Engineer: The surface this binder covers is a helix and its neighbouring loops on a polymerase nucleotidyl transferase domain-containing protein from Candidatus Shapirobacteria.

The target sequence is: MSPNNYYQTLRRFADEIGKHGISIQAMYFFGSRAKGDEKQSSDMDVCVVSPDFSGDRVEDLKQLYKLAGHISLFIEPHSFLPEEFDDKYNFLAQEIKRTGIKII

The starting minibinder, 90 residues long, is: QLEEALEALDIFIKKLSAKGSIRDLENLSEDAQEAAIEFIKQVEKNVEKSEIKEIKKTIESKIKEFKEKGNKKSAEFLRRILRFLKVFLQ

Backbone model:
Amino acid sequence: MSPNNYYQTLRRFADEIGKHGISIQAMYFFGSRAKGDEKQSSDMDVCVVSPDFSGDRVEDLKQLYKLAGHISLFIEPHSFLPEEFDDKYNFLAQEIKRTGIKII
Amino acid sequence: QLEEALEALDIFIKKLSAKGSIRDLENLSEDAQEAAIEFIKQVEKNVEKSEIKEIKKTIESKIKEFKEKGNKKSAEFLRRILRFLKVFLQ
């Protein structure tokens, strides 16, 4: 198993997102696989921060899942507006910043 | 147009069951992955929301077949397909 396979896959995901008019302010790979705990068929948790998301969580995630489905079915995307990601009371955002791997 | 998605599913199932199609925990073979992506695109293009139940039932039947044959990796991958369909088609 190559540890660099996730990086190439997530760069392709980022390119796909950009082609669809969503500018990426930041992208983080996080969760169990980013921590090296991918013992079983775990997904790649991917945080995408963009001011171009609508703010409707359901619609933003549906868009990301569509784009991920063109790249890899193992990508589990998570959308953040910049203000959500910068919110110091957002526990998930703080954990991602602390333990995630910055792709963009 | 449902028939086109079912044909793509059949191609994907055949490639998914081929020897060596699942190489590691993260990826299918290139052929199986391409067939899976093509199936997803055909569903998006050609299948109405009212028709999703038929696609779901077909995949569930194939999952059961793979489990009965002891092919857990193929069954697990088909469960991931169901997850994608549930999320991005709603």

Analyst: The binder meets that surface mainly through helix 4, with help from helix 2. Every structure and binding effect here is computed rather than measured. Each design is made from, and compared with, the best so far, which we call the template.

Engineer: Binder A36, on helix 2, just grazes target L73. Is binding impaired by A36V?

Analyst: Yes, predicted binding is impaired, so alanine stays. The complex is too uncertain to give contacts, but there may be little room here for a branched side chain.

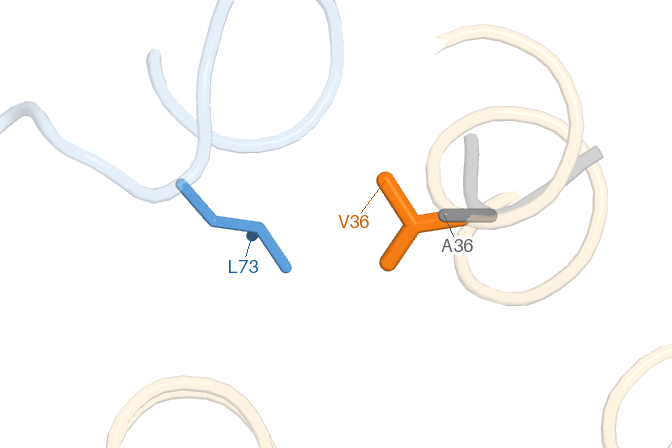
A36V beside target L73, with the old side chain gray, the new one orange and the target blue. Throughout, dashed lines are the polar contacts of just the one model drawn; a bond that most other predictions lack is treated as absent in the text.

Engineer: Next come I40V, K69A and R80K. Binder I40 and K69 have no stable contacts, while R80 forms a salt bridge with target D43 and rests on F74. Which binds more tightly, this design or the template?

Analyst: The template, by prediction. The variant has no reliable placement, and the loss cannot be assigned to any one mutation.

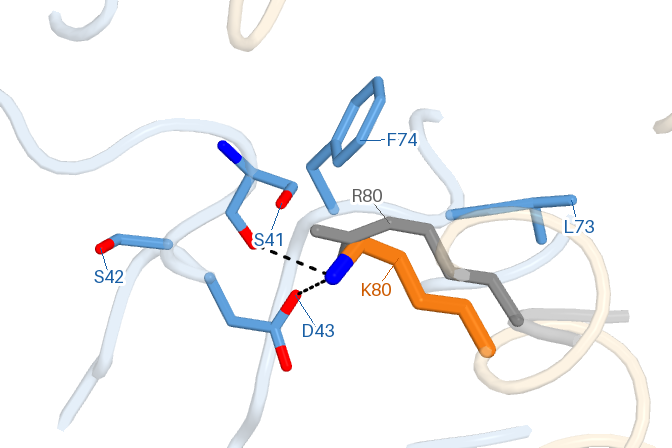
R80K with target S41, S42, D43, L73 and F74.

Engineer: Binder I81, on helix 4, sits against target L73. Tell me whether I81V affects binding.

Analyst: It seems to: predicted binding improves, and V81 enters the template. Valine only brushes L73, and binder E26 stops packing against target R33, so the contacts don't explain the gain. Perhaps a smaller side chain lets the helix settle better.

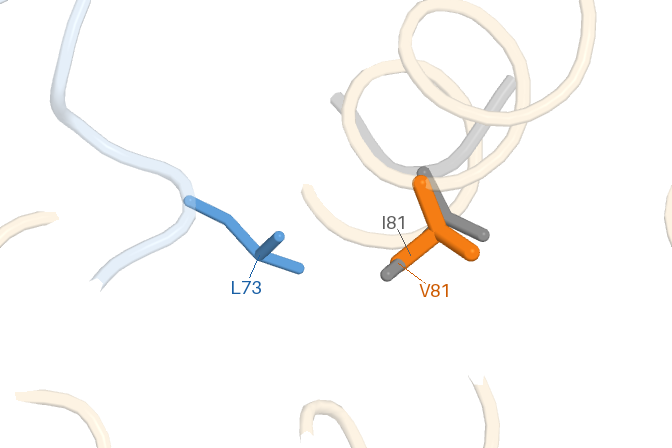
I81V next to target L73.

Engineer: Binder D24 skims target Q40, R80 pairs with target D43 and lies over L73 and F74, and binder F84 nestles among target Y65, A68, G69 and L73. Are D24N, R80L and F84M together deleterious?

Analyst: Yes, strongly so in the prediction, and none is kept. No dependable complex emerges. Leucine cannot form the salt bridge and methionine lacks the broad ring, so either could contribute.

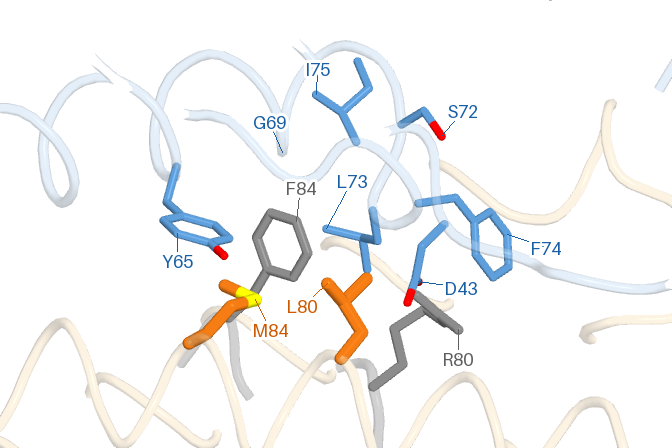
F84M and R80L with target D43, Y65, G69, L73 and F74.

Engineer: State how F39L, S74K and F84Y alter the interaction. Of those binder residues, only F84 has steady contacts, on the patch between target Y65 and L73.

Analyst: The modelled interaction is diminished, and the template stands. The placement is uncertain. Tyrosine's hydroxyl may suit that largely nonpolar patch poorly, though the other mutations could matter too.

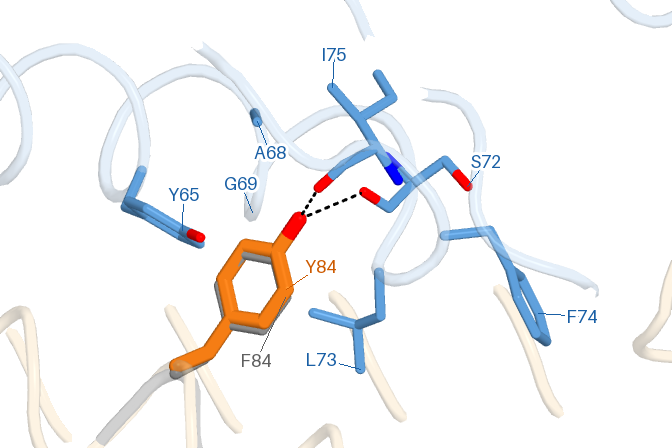
F84Y among target Y65, A68, G69 and L73.

Engineer: Binder A36 lies at the edge of target L73, and binder R83 makes a salt bridge with target D43. Is binding impaired by A36E with R83K?

Analyst: Yes, it is predicted to be badly impaired, so both are dropped. Without a trustworthy structure, I can only suggest that glutamate is too large or polar beside L73, or that lysine cannot match arginine's reach.

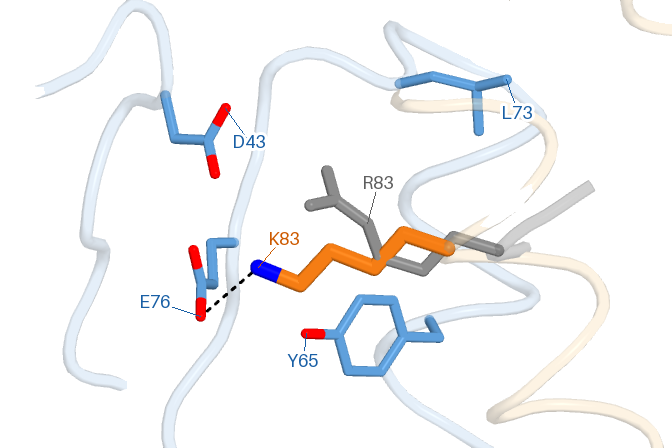
R83K with target D43, Y65, L73 and E76.

Engineer: Binder E26, in a loop, hydrogen-bonds to the backbone of target M1 and touches Q40. Binder F77 covers target L73 and F74. Compare E26Y plus F77P with the template: which binds more tightly?

Analyst: Neither; they look equivalent in the prediction, so the template stays. Y26 grazes target F74, and P77 grazes both L73 and F74. Binder F84 loses target A68, G69 and L73, while binder R83 gains a hydrogen bond to the L73 backbone. That might compensate, but it hardly explains why a helix tolerates proline here.

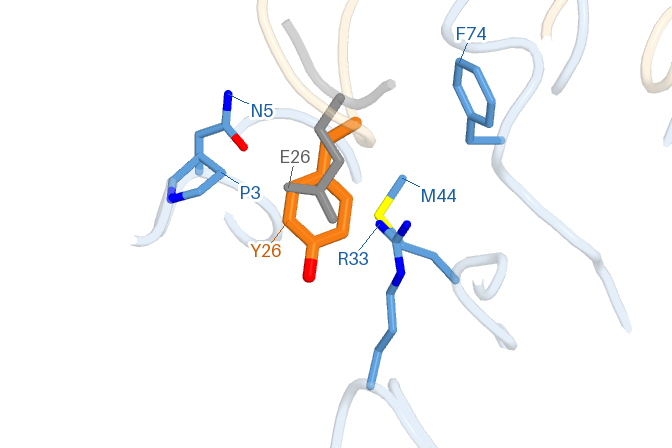
E26Y near target P3, N5, R33, M44 and F74, with the old binder laid onto the new pose.

Engineer: Tell me whether R83V alone affects binding, given that arginine's salt bridge to target D43.

Analyst: It appears to: computed binding weakens, and R83 is retained. The new contacts are unclear, but valine is short, uncharged and a poor helix former. This position probably benefits from a long, positive side chain.

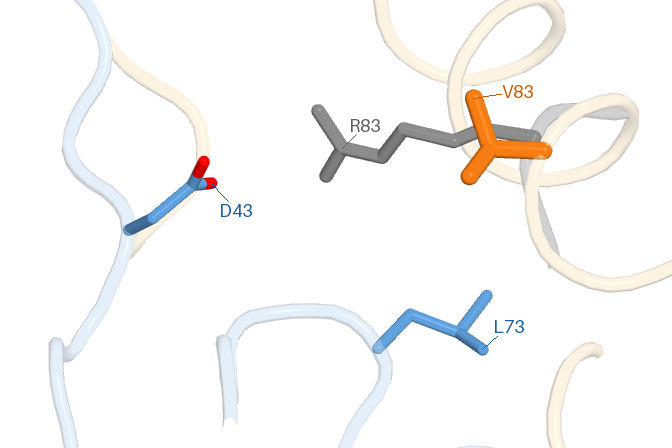
R83V with target D43 and L73.

Engineer: Binder A36 brushes target L73, and binder F88, late in helix 4, leans on target K66. Is A36G with F88M deleterious?

Analyst: No, it is predicted to be advantageous, and both join the template. G36 still brushes L73, while M88 reaches target Y65 as well as K66. Binder L25, E26 and Q90 gain packing against target S42, R33 and V58 respectively, though binder V87 loses target K62. Flexible methionine may fit the target helix better, or glycine may ease crowding.

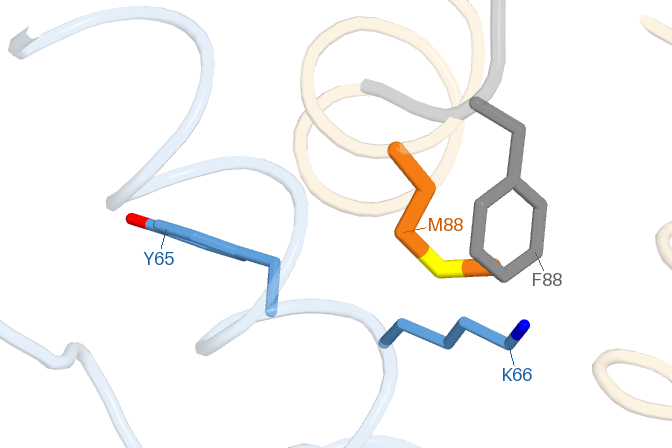
F88M beside target Y65 and K66.

Engineer: Binder Q33, on helix 2, has no consistent partner. How does Q33K alter the interaction?

Analyst: It leaves the predicted interaction essentially unaltered and isn't adopted. K33 lies against target F74, but binder L25 loses target S42, and binder E26 loses its packing and salt bridge with target R33. The changes may cancel.

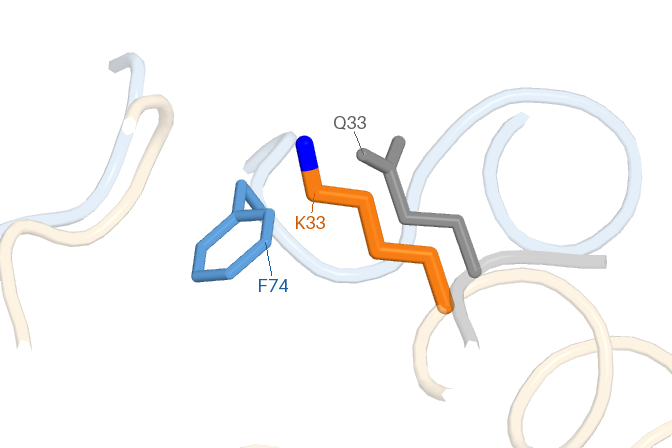
Q33K next to target F74.

Engineer: Binder V81 makes only glancing contact with target L73. Is binding impaired by V81W?

Analyst: Yes, severely, according to the prediction, so valine remains. No credible bound arrangement appears. With valine ahead of isoleucine and tryptophan far behind, space here is probably limited.

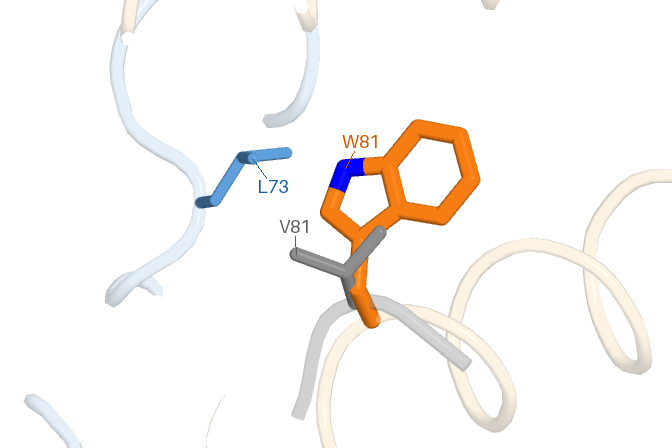
V81W beside target L73.

Engineer: Binder N27 skims target M1, and binder V87 rests on target L61 and Y65. Which binds more tightly, the design with N27Q and V87L or the template?

Analyst: Neither; their computed binding is about equal, and the template is unchanged. Q27 has no steady contact, L87 keeps Y65 but loses L61, and binder L25 leaves target F74. Leucine seems an acceptable hydrophobic substitute, with no evident benefit.

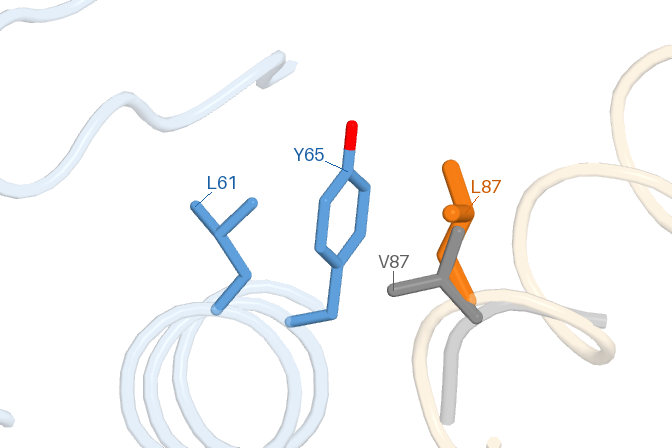
V87L with target L61 and Y65.

Engineer: Binder E44, on helix 2, lies along target K66 and hydrogen-bonds to H70. Binder V87 touches target L61 and Y65. Tell me whether E44M with V87A affects binding.

Analyst: It seems to: predicted binding weakens sharply, and neither is kept. The geometry is unresolved. Methionine would give up the hydrogen bond, and alanine may be too short to pack as valine or leucine does.

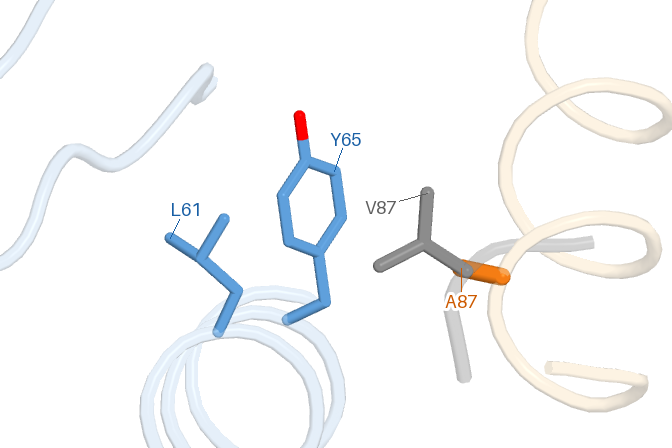
V87A near target L61 and Y65, with the variant laid onto the earlier design's pose.

Engineer: Staying on helix 2, binder I37 contacts target H70, I40 grazes target G69 and L73, and E44 engages target K66 and H70. Is the combination I37V, I40V and E44R deleterious?

Analyst: Yes, it is expected to be highly deleterious, so the template holds. There is no reliable structure to inspect. Arginine could be repelled by target K66, and the shorter valines could loosen the packing. Both designs that replace E44 fare badly, though neither isolates it.

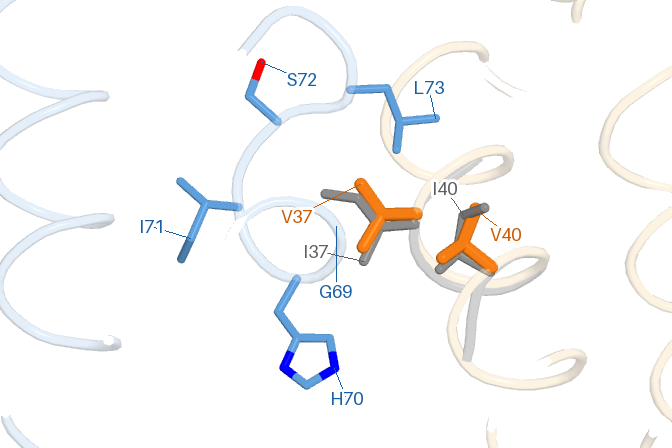
I37V and I40V near target G69, H70 and L73, with the variant laid onto the earlier design's pose.

Engineer: Binder L25 touches target S42 and F74. Binder R80 hydrogen-bonds to S42, pairs with target D43 and covers L73 and F74. State how L25M with R80K alters the interaction.

Analyst: The predicted interaction is enhanced, making this the template. M25 has no steady contact, while K80 keeps the D43 salt bridge and F74 packing. Binder R83 gains target Y65, and binder L28 loses F74. Lysine's charge apparently suffices. The earlier setback involving R80K may therefore reflect its companion mutations or the different template.

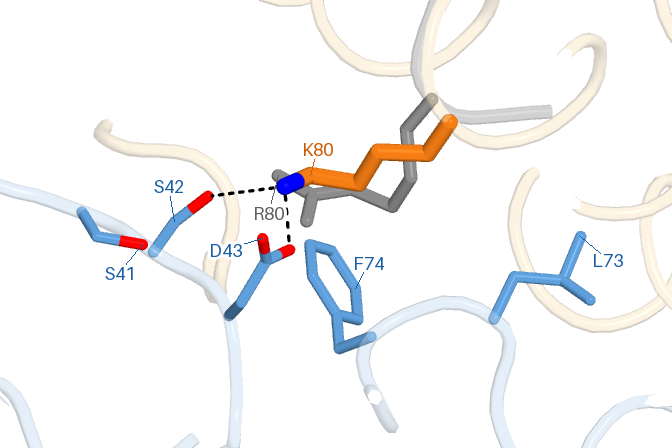
R80K among target S41, S42, D43, L73 and F74.

Engineer: Binder K41, on helix 2, lies against target H70. Is binding impaired by K41N?

Analyst: Yes, modelled binding is greatly impaired, so lysine stays. N41 scarcely reaches H70, and binder R83 loses its packing with target Y65, although binder L28 regains target F74. Lysine's long hydrocarbon stem probably gives the histidine ring a surface that short, polar asparagine cannot.

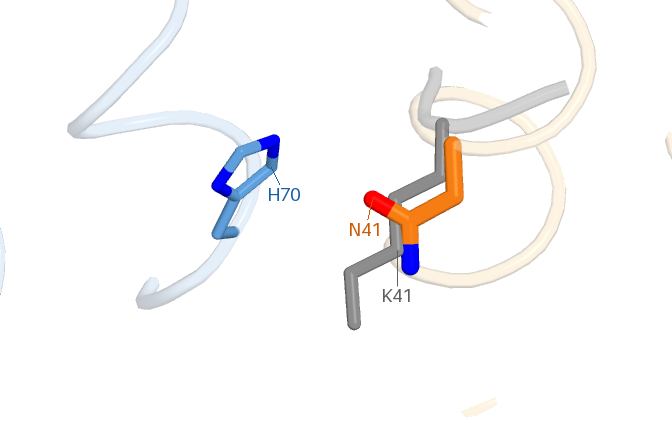
K41N beside target H70.

Engineer: Now take F12L, E26D and F77Y. Binder F12 and E26 lack stable contacts in this template, and F77 sits on target L73 and F74. Does the variant or the template bind more tightly?

Analyst: The variant is predicted to, and all three mutations carry forward. L12 and D26 still lack steady contacts, and Y77 keeps both partners. Binder L28 gains target F74, K80 gains target L73, and R83 hydrogen-bonds to the backbone of target I75. The binder may seat more snugly, but no single mutation can take the credit.

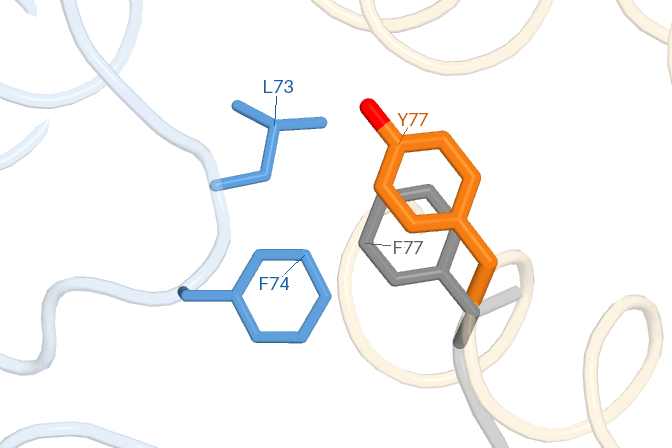
F77Y with target L73 and F74.

Engineer: Binder K73 brushes target Q40. Binder Y77 and K80 both rest on target L73 and F74, and K80 also pairs with target D43 and hydrogen-bonds to the S41 backbone. Are K73V, Y77W and K80N deleterious?

Analyst: Yes, the predicted loss is large, and they are discarded. V73 has no stable contact, W77 retains both partners, and N80 hydrogen-bonds to D43 and the L73 backbone. Binder M25, D26 and R83 gain contacts with target S42, R33 and E76 respectively. However, binder E44 loses its hydrogen bond to target H70, and the binder's own E76 leaves target S41. Those losses and the missing K80 salt bridge plausibly outweigh the gains.

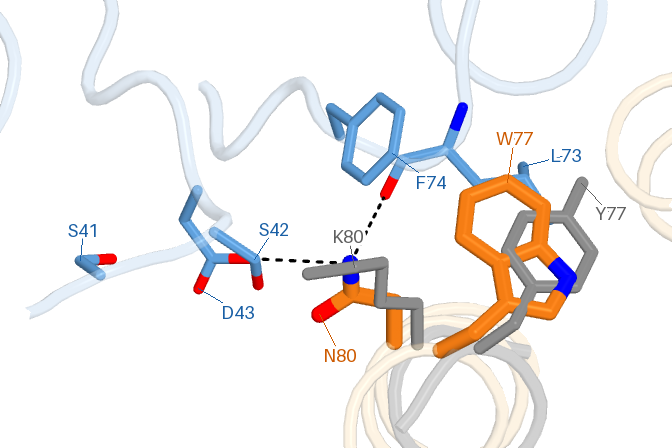
K80N and Y77W with target S41, S42, D43, L73 and F74.

Engineer: Binder E76 touches and hydrogen-bonds to target S41, while binder M88 spans target Y65 and K66. How do E76S and M88F alter the interaction?

Analyst: The computed interaction is diminished, so neither is adopted. S76 has no steady contact, and F88 reaches only K66. Binder K80 trades the S41 backbone for target S42, V87 shifts from target L61 to K62, and Q90 stops packing against K62. Serine may be too short, and phenylalanine too rigid.

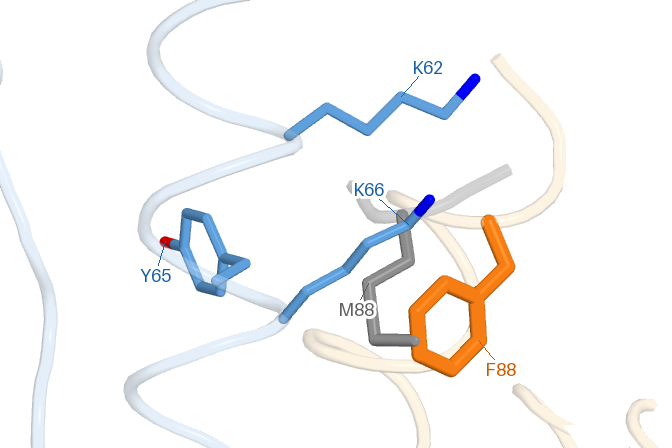
M88F with target K62, Y65 and K66.

Engineer: Which design is best overall?

Analyst: The one carrying F12L, L25M, E26D, A36G, F77Y, R80K, I81V and F88M. It is predicted to bind far better than the start, with a confidently modelled interface.

Its sequence is: QLEEALEALDILIKKLSAKGSIRDMDNLSEDAQEAGIEFIKQVEKNVEKSEIKEIKKTIESKIKEFKEKGNKKSAEYLRKVLRFLKVMLQ

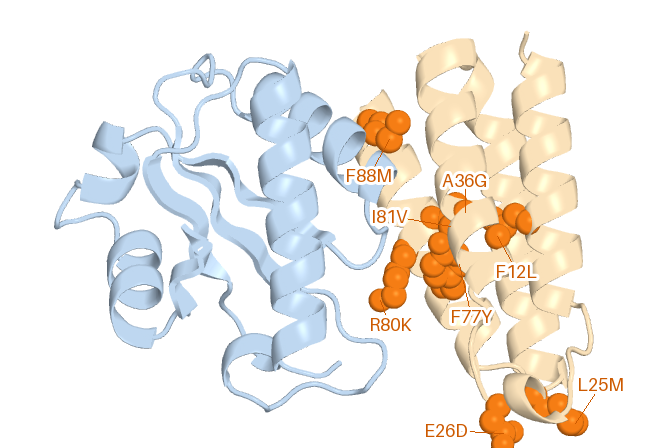
The whole final complex, with the target pale blue, the binder pale orange and the side chains that differ from the start as orange spheres.

Engineer: What does this target want from a binder?

Analyst: The predictions favor a hydrophobic face on helix 4: an aromatic residue at 77 over target L73 and F74, phenylalanine at 84 between target Y65 and L73, a medium aliphatic residue at 87 against Y65, and methionine at 88 across target Y65 and K66. Beside that face, they favor positive charges at 80 and 83 for target D43, and glutamate at 76 for target S41. On helix 2, binder I37, the long K41 and the acidic E44 gather around target H70.

They also favor small residues near target L73, such as valine at binder position 81 and glycine or alanine at 36. They argue against bulk there, against shortening K41, and against removing the positive charges facing D43. Single mutations support the advice at 36, 41, 81 and 83, while the rest leans on modelled contacts and combined mutations and is less certain.